Reshaping a minibinder for a Glaesserella parasuis protein

The binder covers a surface made of an exposed strand edge, a neighbouring hydrophobic patch and a rim of polar and charged side chains. This surface belongs to a possible outer membrane protein from Glaesserella parasuis, and the sequence may be just one domain of it.

Target sequence: MPTYIHFKKSDEYYSIISKINIPLYNIVFNTGGKIQGKQFNMLNYQDIRNGKTYAKAEVKGTVIQYGKVVEPLKQEILTLPTFDLFSIAFQLSYYGVLPYNFQTTNGKKTLST

Starting binder, 64 residues: MSPNPLPDSRAVEVIKLALKYVLEDAKDELKDKDDDSDDQESYDEIDRVIEENLRKIVIEIDED

The predicted pose of the binder on its target:
């Protein structure tokens, strides 16, 4: 089975759904965000395994909440543009550049560059 | 930059790298999760499926 990636862009919003089918172990990644200027800004990201959210990251106002759902979520003040890896791929495809300083997330962790 | 409904070859390579990273992370999390099952054949199957998924990626783009 191939990996399916579905990118949608409407007005100032975008979403990415990535589906990976491993026998008896399905992985889905969901990204949603806002396009501001020439930059995809992630607002939510979910790592879903066998139909259950495993990890997530959410931007809520001036903070980002993230972590594995079986643990208390971490919360940090949002200081930089934030991308999941799929948002980075489409950022480069559409605009060819990344901000000099940004954060990345896979739902479990958020790292600054 | 043109608004292109299909990603260029650089973007496809970044997508492949992102998939490799997230699939290896998922595999490592499966190994670390350690239920009472010790099924090595399932983990070998996952490695094979990961390699198959890295070879074939279907990307769909919808813009309004």

The binder has two helices and a strand that pairs with target residues Thr3 to Lys9. All structures and binding verdicts here are computed, and none has been checked by experiment. Each mutant is built on and compared with the working design, the best so far. Mutations are always in the binder.

1. Problem: This mutant has isoleucine in place of Val14, which touches target Ala89, and valine in place of Glu60, which lies against target His6 and pairs its backbone with Ile5 and Phe7. Is a colleague right to expect poorer binding? Solution: No, predicted binding is comparable, and the working design stays. Ile14 also reaches target Leu92, while a few contacts lapse elsewhere. Val60 keeps the strand pairing, presumably because those hydrogen bonds use the main chain.

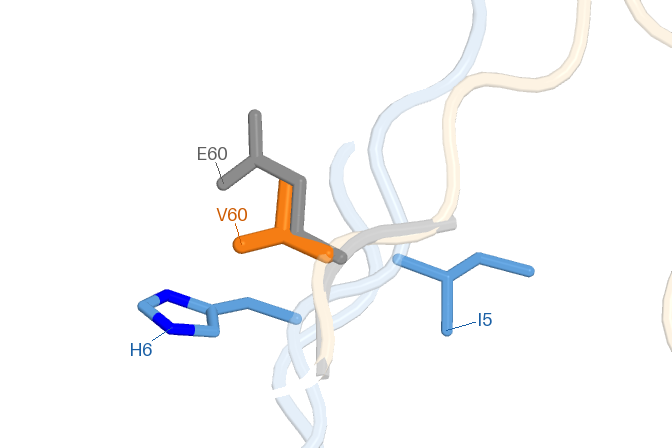
Valine in place of Glu60 beside target Ile5 and His6, with the old side chain gray, the new one orange and target residues blue. Only one of the repeated predictions is pictured each time, with dashes for its possible hydrogen bonds; the text counts only contacts that most of the models share.

2. Problem: Try valine in place of Ala18, lysine in place of Ala26, leucine in place of Ile61 and tryptophan in place of Asp62. The old residues respectively touch target Leu85, graze Ile27 and Arg49, touch Phe7, and hydrogen-bond to His6. What is the predicted consequence? Solution: Decline, and a large one. The mutant is dropped. It has no reliable modelled placement on the target, so crowding by the larger side chains is only a guess.

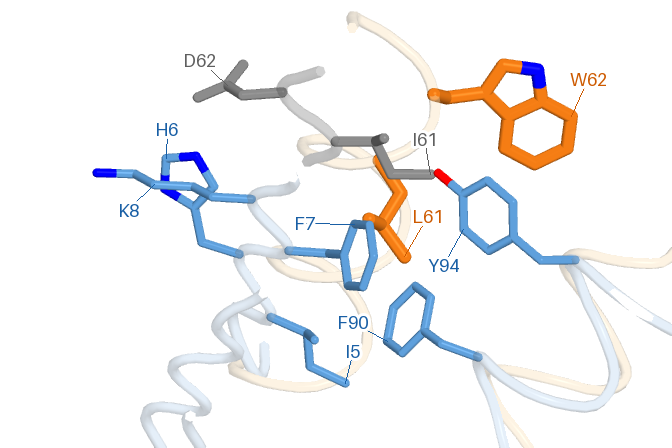
Tryptophan in place of Asp62 and leucine in place of Ile61, overlaid on the earlier pose near target His6, Phe7 and Lys8.

3. Problem: Consider serine in place of Asp8, a loop residue grazing target Ser93, and serine in place of Val58, a strand residue resting on target Pro2 and Tyr4. These would impair recognition: true? Solution: Not true; predicted recognition improves, and this becomes the working design. Ser8 hydrogen-bonds through its backbone to target Ser93. Ser58 gives up the packing but stays paired with target Thr3 and Ile5. The new loop bond may help, though neither mutation is tested alone.

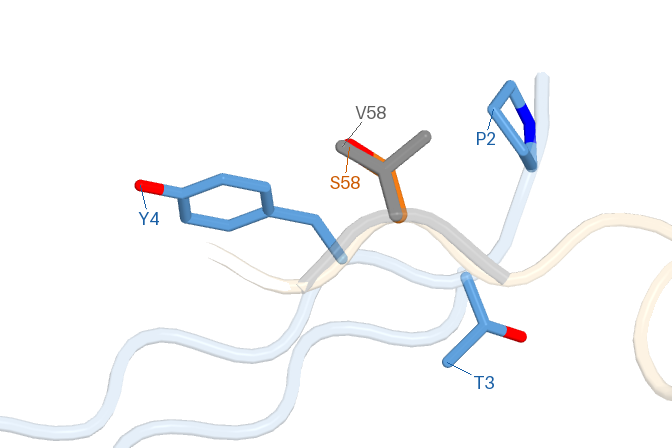
Serine in place of Val58 near target Pro2, Thr3 and Tyr4.

4. Problem: Ser8 now bonds to target Ser93, and Ile59 rests on target Phe90. Would the binder bind better or worse with lysine in place of Ser8 and threonine in place of Ile59? Solution: Worse, by prediction, so both are discarded. Lys8 has no lasting target contact, and Thr59 leaves Phe90, only brushing target Ile5. A smaller, polar side chain probably suits the aromatic ring less well, but the lost loop bond could matter too.

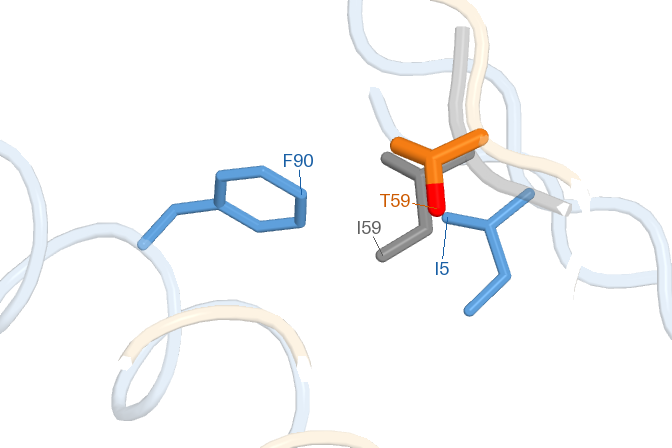
Threonine in place of Ile59 with target Ile5 and Phe90.

5. Problem: Val22, in the first helix, touches target Phe29. My colleague expects leucine in place of Val22 to weaken binding. Do you agree? Solution: No, predicted binding is stronger, and Leu22 joins the working design. It keeps target Phe29 and adds Leu85 and Phe86. This lone mutation suggests that the longer side chain fills hydrophobic space beyond valine's reach. Leucine also generally suits a helix better.

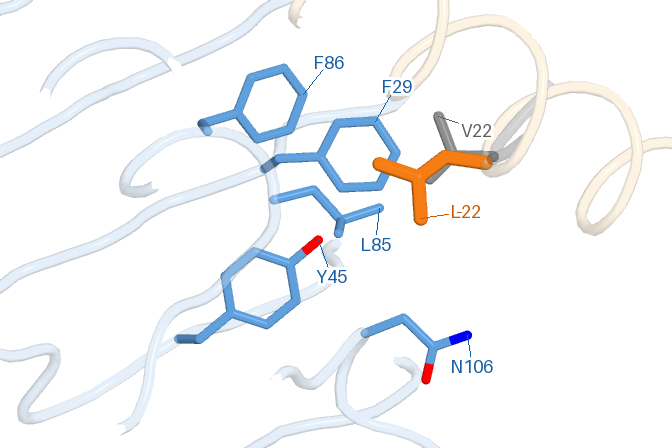
Leucine in place of Val22 among target Phe29, Leu85 and Phe86.

6. Problem: Take glycine in place of Ala11, which sits against target Ser93, and isoleucine in place of Glu60, which now hydrogen-bonds to target Tyr4. Which word describes the predicted effect? Solution: Decline. Neither is kept. Gly11 scarcely meets Ser93, and binder Ser8 loses its bond there. Ile60 preserves packing and pairing but cannot hydrogen-bond to Tyr4. Since valine is tolerated at 60 in mutant 1, suspicion leans toward glycine, which removes a methyl group and tends to loosen helices.

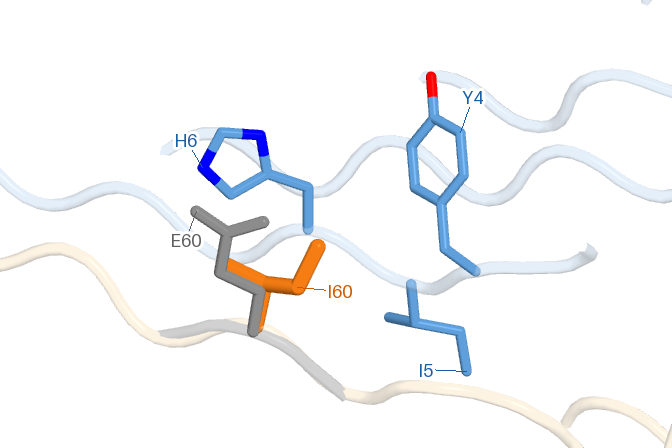
Isoleucine in place of Glu60 beside target Tyr4, Ile5 and His6.

7. Problem: Introduce lysine in place of Leu6, phenylalanine in place of Leu19, serine in place of Ile57 and methionine in place of Asp62. On the target, Leu6 grazes Ser93, Leu19 touches Thr3, Ile20 and Phe86, Ile57 touches Ile5, and Asp62 pairs with Phe7 and Lys9. Is it true that recognition would suffer? Solution: True, predicted recognition is impaired, and the mutant is set aside. The binder shifts: Met62 pairs with target Ile5 and Phe7, Phe19 adds Ser18, and Ser57 loses contact. The strand appears to slip by two residues, though no single mutation can be blamed.

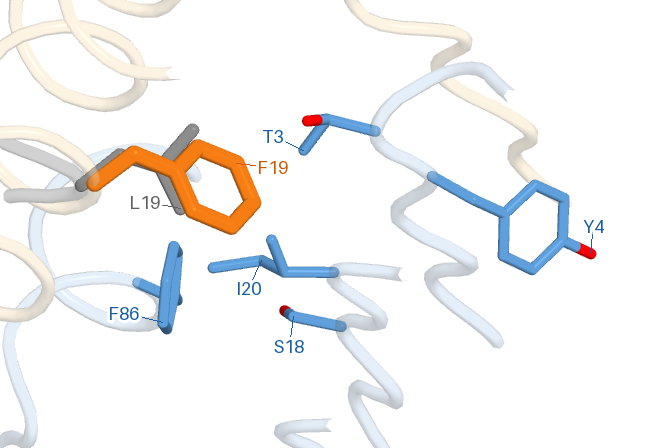
Phenylalanine in place of Leu19 near target Thr3, Ser18, Ile20 and Phe86.

8. Problem: Ser58 pairs with target Thr3 and Ile5, and Asp62 hydrogen-bonds to target His6. Is binding better or worse with lysine in place of Ser58 and glutamate in place of Asp62? Solution: Neither, it is expected to be similar, so the working design stands. Lys58 adds packing on target Tyr4, and the longer Glu62 forms a salt bridge with target Lys8. Such contacts may earn little when water competes for the charges.

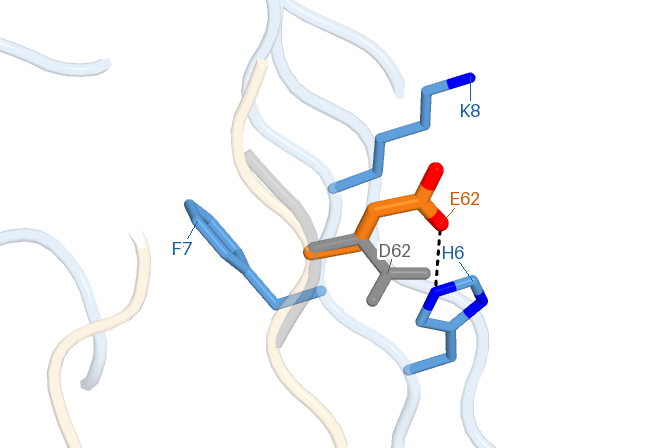
Glutamate in place of Asp62 beside target His6, Phe7 and Lys8.

9. Problem: This mutant has threonine in place of Pro7, isoleucine in place of Ala26, lysine in place of Ser58 and proline in place of Glu60. Pro7 grazes target Ser93, Ala26 touches target Tyr25, and the other two pair with the target strand. Is my colleague right to predict poorer binding? Solution: Yes, predicted binding is far poorer, and nothing carries forward. Thr7 makes no lasting contact, Ile26 moves to target Ile27, and Lys58 stays paired. Pro60 loses the backbone bond to target Ile5. Proline has no amide hydrogen to donate, making it the likeliest cause.

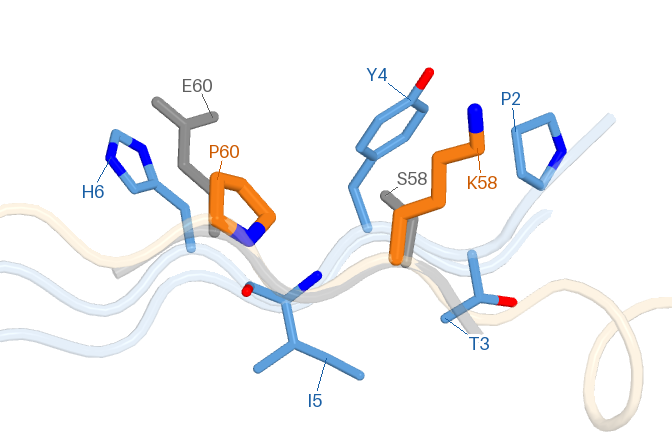
Proline in place of Glu60 and lysine in place of Ser58 along target Pro2 to His6.

10. Problem: Ile15 contacts target Ile5, Ala89 and Phe90, while Leu19 contacts target Thr3, Ile20 and Phe86. Sum up the predicted effect of proline in place of Ile15 and isoleucine in place of Leu19. Solution: A steep decline. Both are rejected. Pro15 loses target Ile5, and Ile19 trades Ile20 for Ile5. Proline plausibly distorts the first helix, since contacts from binder Ser8, Ala11 and Ala26 also vanish, although Ile19 may contribute.

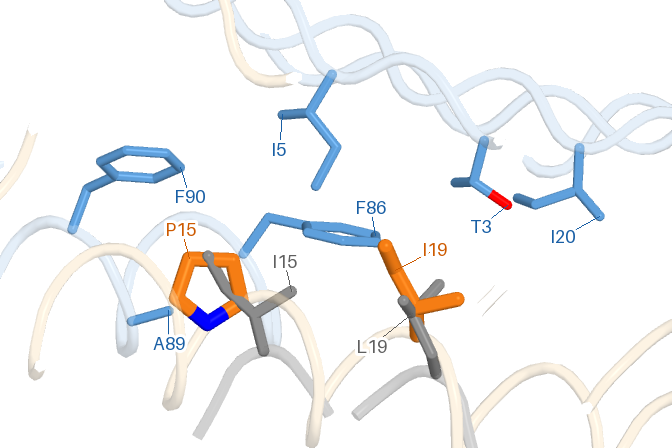
Proline in place of Ile15 and isoleucine in place of Leu19 near target Ile5, Ile20, Phe86 and Phe90.

11. Problem: Asn53, in the second helix, hydrogen-bonds to target Thr3 and touches Ile20. True or false: histidine in place of Asn53 would impair recognition? Solution: False; predicted recognition stays steady, and the working design keeps Asn53. His53 bonds to the backbone of target Met1 and Asn21 and packs more widely, but retains only its own backbone bond to Thr3. One polar network seems to replace another of similar value.

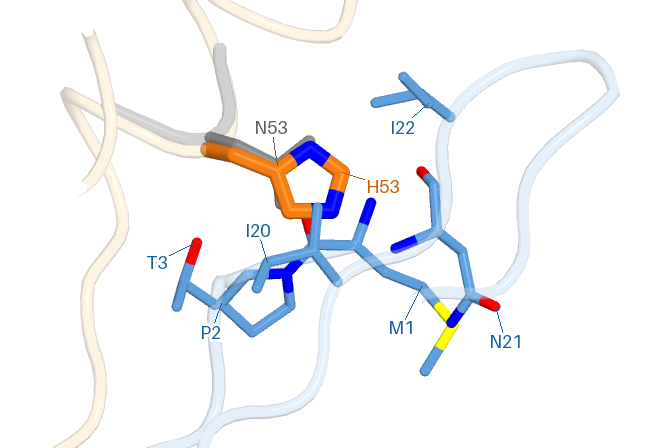
Histidine in place of Asn53 among target Met1, Thr3, Ile20 and Asn21.

12. Problem: Ile15 sits between target Ile5, Ala89 and Phe90. With tyrosine in place of Ile15, would the binder hold the target more tightly or less? Solution: Much less tightly, according to the prediction, so Ile15 stays. Tyr15 touches the same three residues, yet binder Ser8, Ala26 and Glu29 lose contacts. The bulky ring may not fit without nudging the helix. Having the same neighbours does not guarantee the same fit.

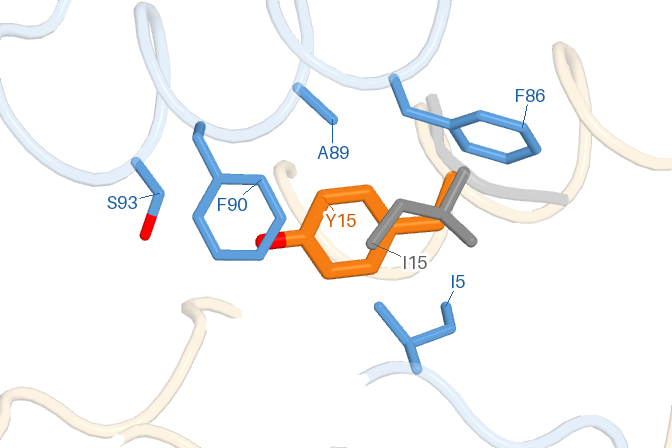
Tyrosine in place of Ile15 near target Ile5, Ala89 and Phe90.

13. Problem: Try tyrosine in place of both Asp25 and Glu29, methionine in place of Val49 and asparagine in place of Ile57. The two acids form salt bridges with target Arg49, Lys68 and Lys108 between them, Val49 touches target Ile22 and Pro23, and Ile57 touches target Ile5. My colleague expects weaker binding; what is your opinion? Solution: Your colleague matches the prediction, which is far weaker, and the mutant is dropped. The binder shifts, with Tyr25 out of contact, Tyr29 on target Thr104 and Met49 off Pro23. Losing the charge pairing may unseat the helix, though four mutations obscure the cause.

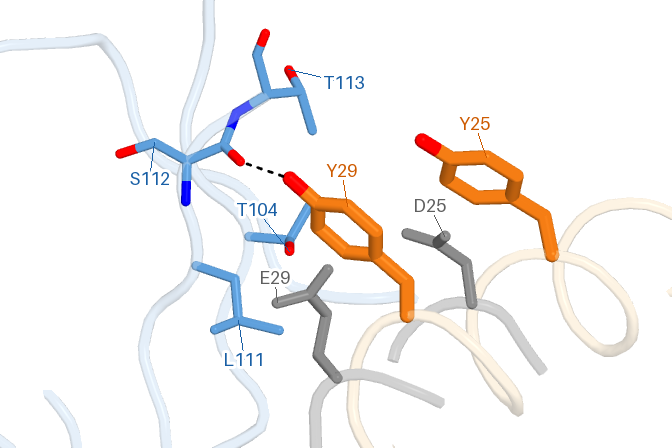
Tyrosine in place of Asp25 and Glu29, with the old binder overlaid on the new pose near target Thr104 and Leu111 to Thr113.

14. Problem: Consider glutamate in place of Val49, glutamine in place of Ile50, valine in place of Ile57 and asparagine in place of Asp64. On the target, Val49 touches Ile22 and Pro23, Ile50 grazes Ile22, Ile57 touches Ile5, and Asp64 hydrogen-bonds to Ser10. What is predicted? Solution: Decline. None is retained. Glu49 and Gln50 both leave target Ile22, Val57 keeps Ile5, and Asn64 loses the Ser10 bond. Polar side chains beside hydrophobic Ile22 are a plausible cost.

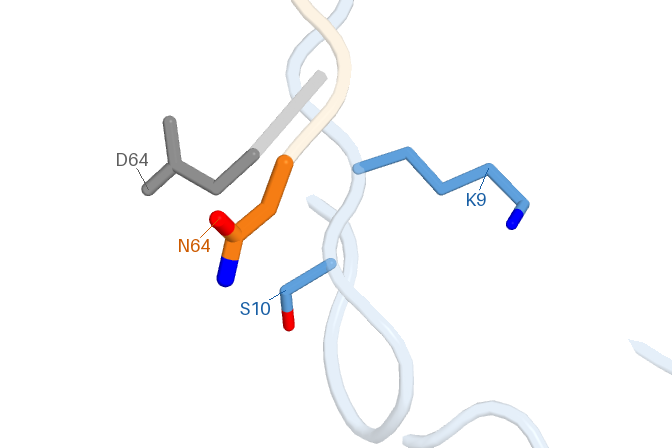
Asparagine in place of Asp64 beside target Lys9 and Ser10.

15. Problem: Glu29 bonds to target Tyr54, Lys68 and Lys108, and Leu30 rests on target Tyr25. Arginine in place of Glu29 with proline in place of Leu30 would impair recognition: true? Solution: True, predicted recognition is severely impaired, and both are discarded. Neither new residue keeps a stable target contact. Arginine is probably repelled by the lysines, while proline may disrupt the helix.

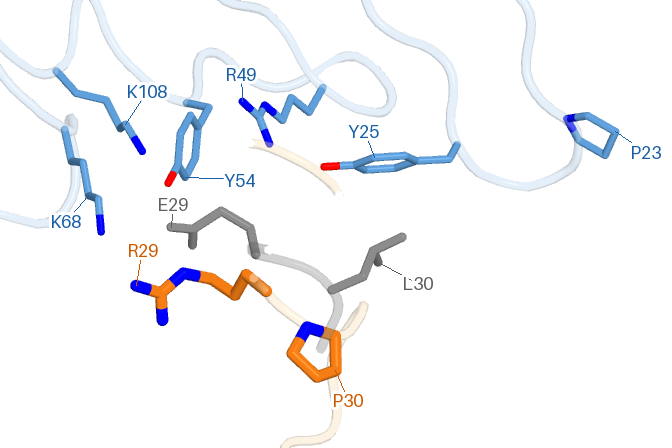
Arginine in place of Glu29 and proline in place of Leu30 near target Tyr25, Tyr54, Lys68 and Lys108.

16. Problem: Combine phenylalanine in place of Leu6, histidine in place of Asn53, glutamate in place of Asp62 and asparagine in place of Asp64. The old residues respectively graze target Ser93 and hydrogen-bond to target Thr3, His6 and Ser10. Better or worse? Solution: Better, by prediction, and all four enter the working design. His53 reaches target Met1 and Asn21, Glu62 forms a salt bridge with Lys8, Phe6 only skims Ser93, and Asn64 gives up Ser10. Binder Ala11 and Val14 gain target Ala89 and Ile88, respectively. His53 and Glu62 bring no clear gain in mutants 11 and 8, so the contacts leave the cause unsettled.

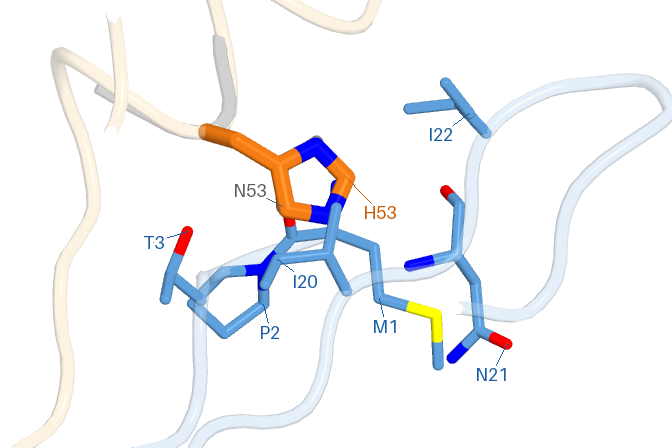
Histidine in place of Asn53 near target Met1, Thr3, Ile20 and Asn21.

17. Problem: Ala11 now touches target Ala89 and Ser93, while Lys20 has no regular target contact. Does glycine in place of Ala11 with isoleucine in place of Lys20 weaken binding, as my colleague expects? Solution: Yes, predicted binding is weaker, so neither is adopted. Gly11 only brushes its two neighbours, and Ile20 finds no target partner. As in mutant 6, losing alanine's methyl group may loosen the fit, but glycine is again not tested alone.

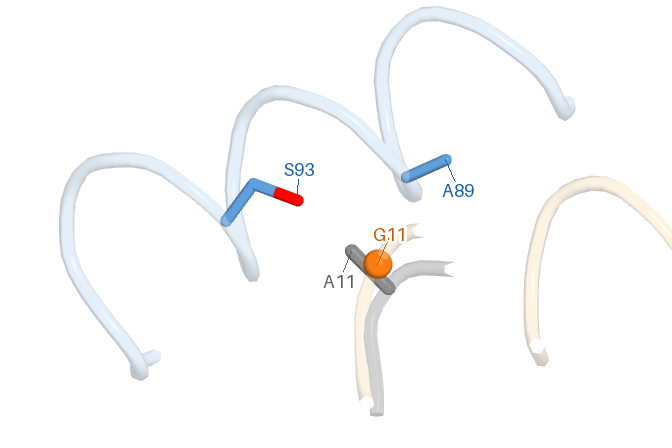
Glycine in place of Ala11 beside target Ala89 and Ser93.

18. Problem: Glu29 hydrogen-bonds to target Tyr54, and Val49 touches target Ile22 and Pro23. Briefly, what is predicted for leucine in place of Glu29 and alanine in place of Val49? Solution: A large decline, leaving the working design unchanged. Leu29 still lies against Tyr54 but cannot hydrogen-bond to it, and Ala49 no longer reaches Pro23. Either loss could be responsible.

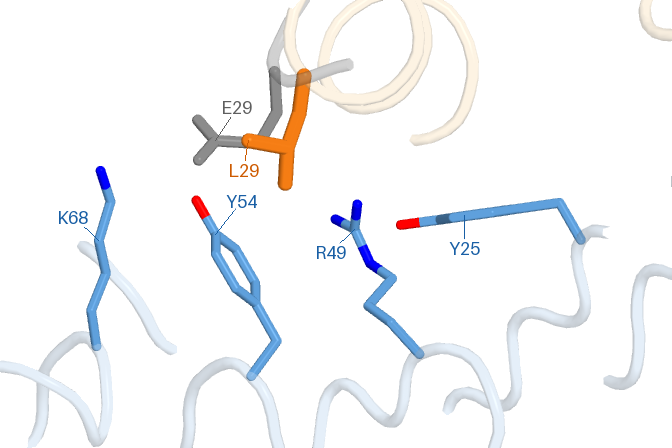
Leucine in place of Glu29 near target Tyr25, Arg49, Tyr54 and Lys68.

The best design overall is mutant 16, with a confidently modelled interface and far better predicted binding than the start. It carries Phe6, Ser8, Leu22, His53, Ser58, Glu62 and Asn64.

Final sequence: MSPNPFPSSRAVEVIKLALKYLLEDAKDELKDKDDDSDDQESYDEIDRVIEEHLRKISIEIEEN

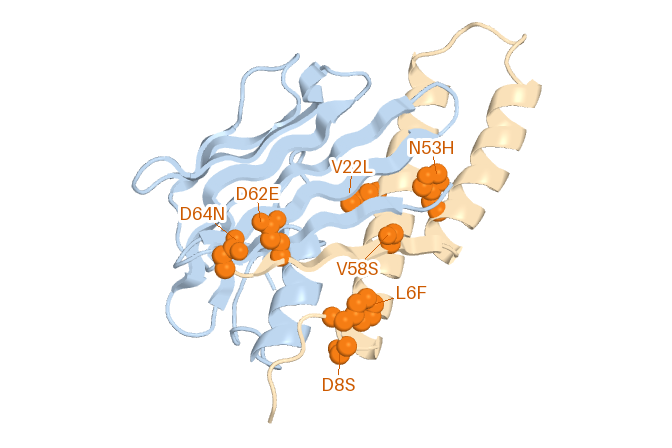
The whole final complex, with the target pale blue, the binder pale orange and side chains that differ from the start as orange spheres.

What does this target want from a binder? The predictions favor a strand, binder residues 56 to 64, paired in register with target Thr3 to Lys9. Positions 58 and 62 accept some polar substitutions, while Ile59 supplies hydrophobic contact with target Phe90. In the first helix, they favor small Ala11 and aliphatic Ile15, Leu19 and Leu22 against the patch around target Phe29, Leu85, Phe86 and Ala89. The clearest evidence comes from single mutations: leucine over valine at 22, and isoleucine over tyrosine at 15.

At the rim, the predictions favor acidic Asp25 and Glu29 near target Lys108 and Tyr54, Val49 against target Ile22 and Pro23, and a hydrogen-bonding side chain at 53. They disfavor proline in the first helix or paired strand, glycine at 11, and replacing Glu29 or Val49, although these lessons all come from mutants with several changes.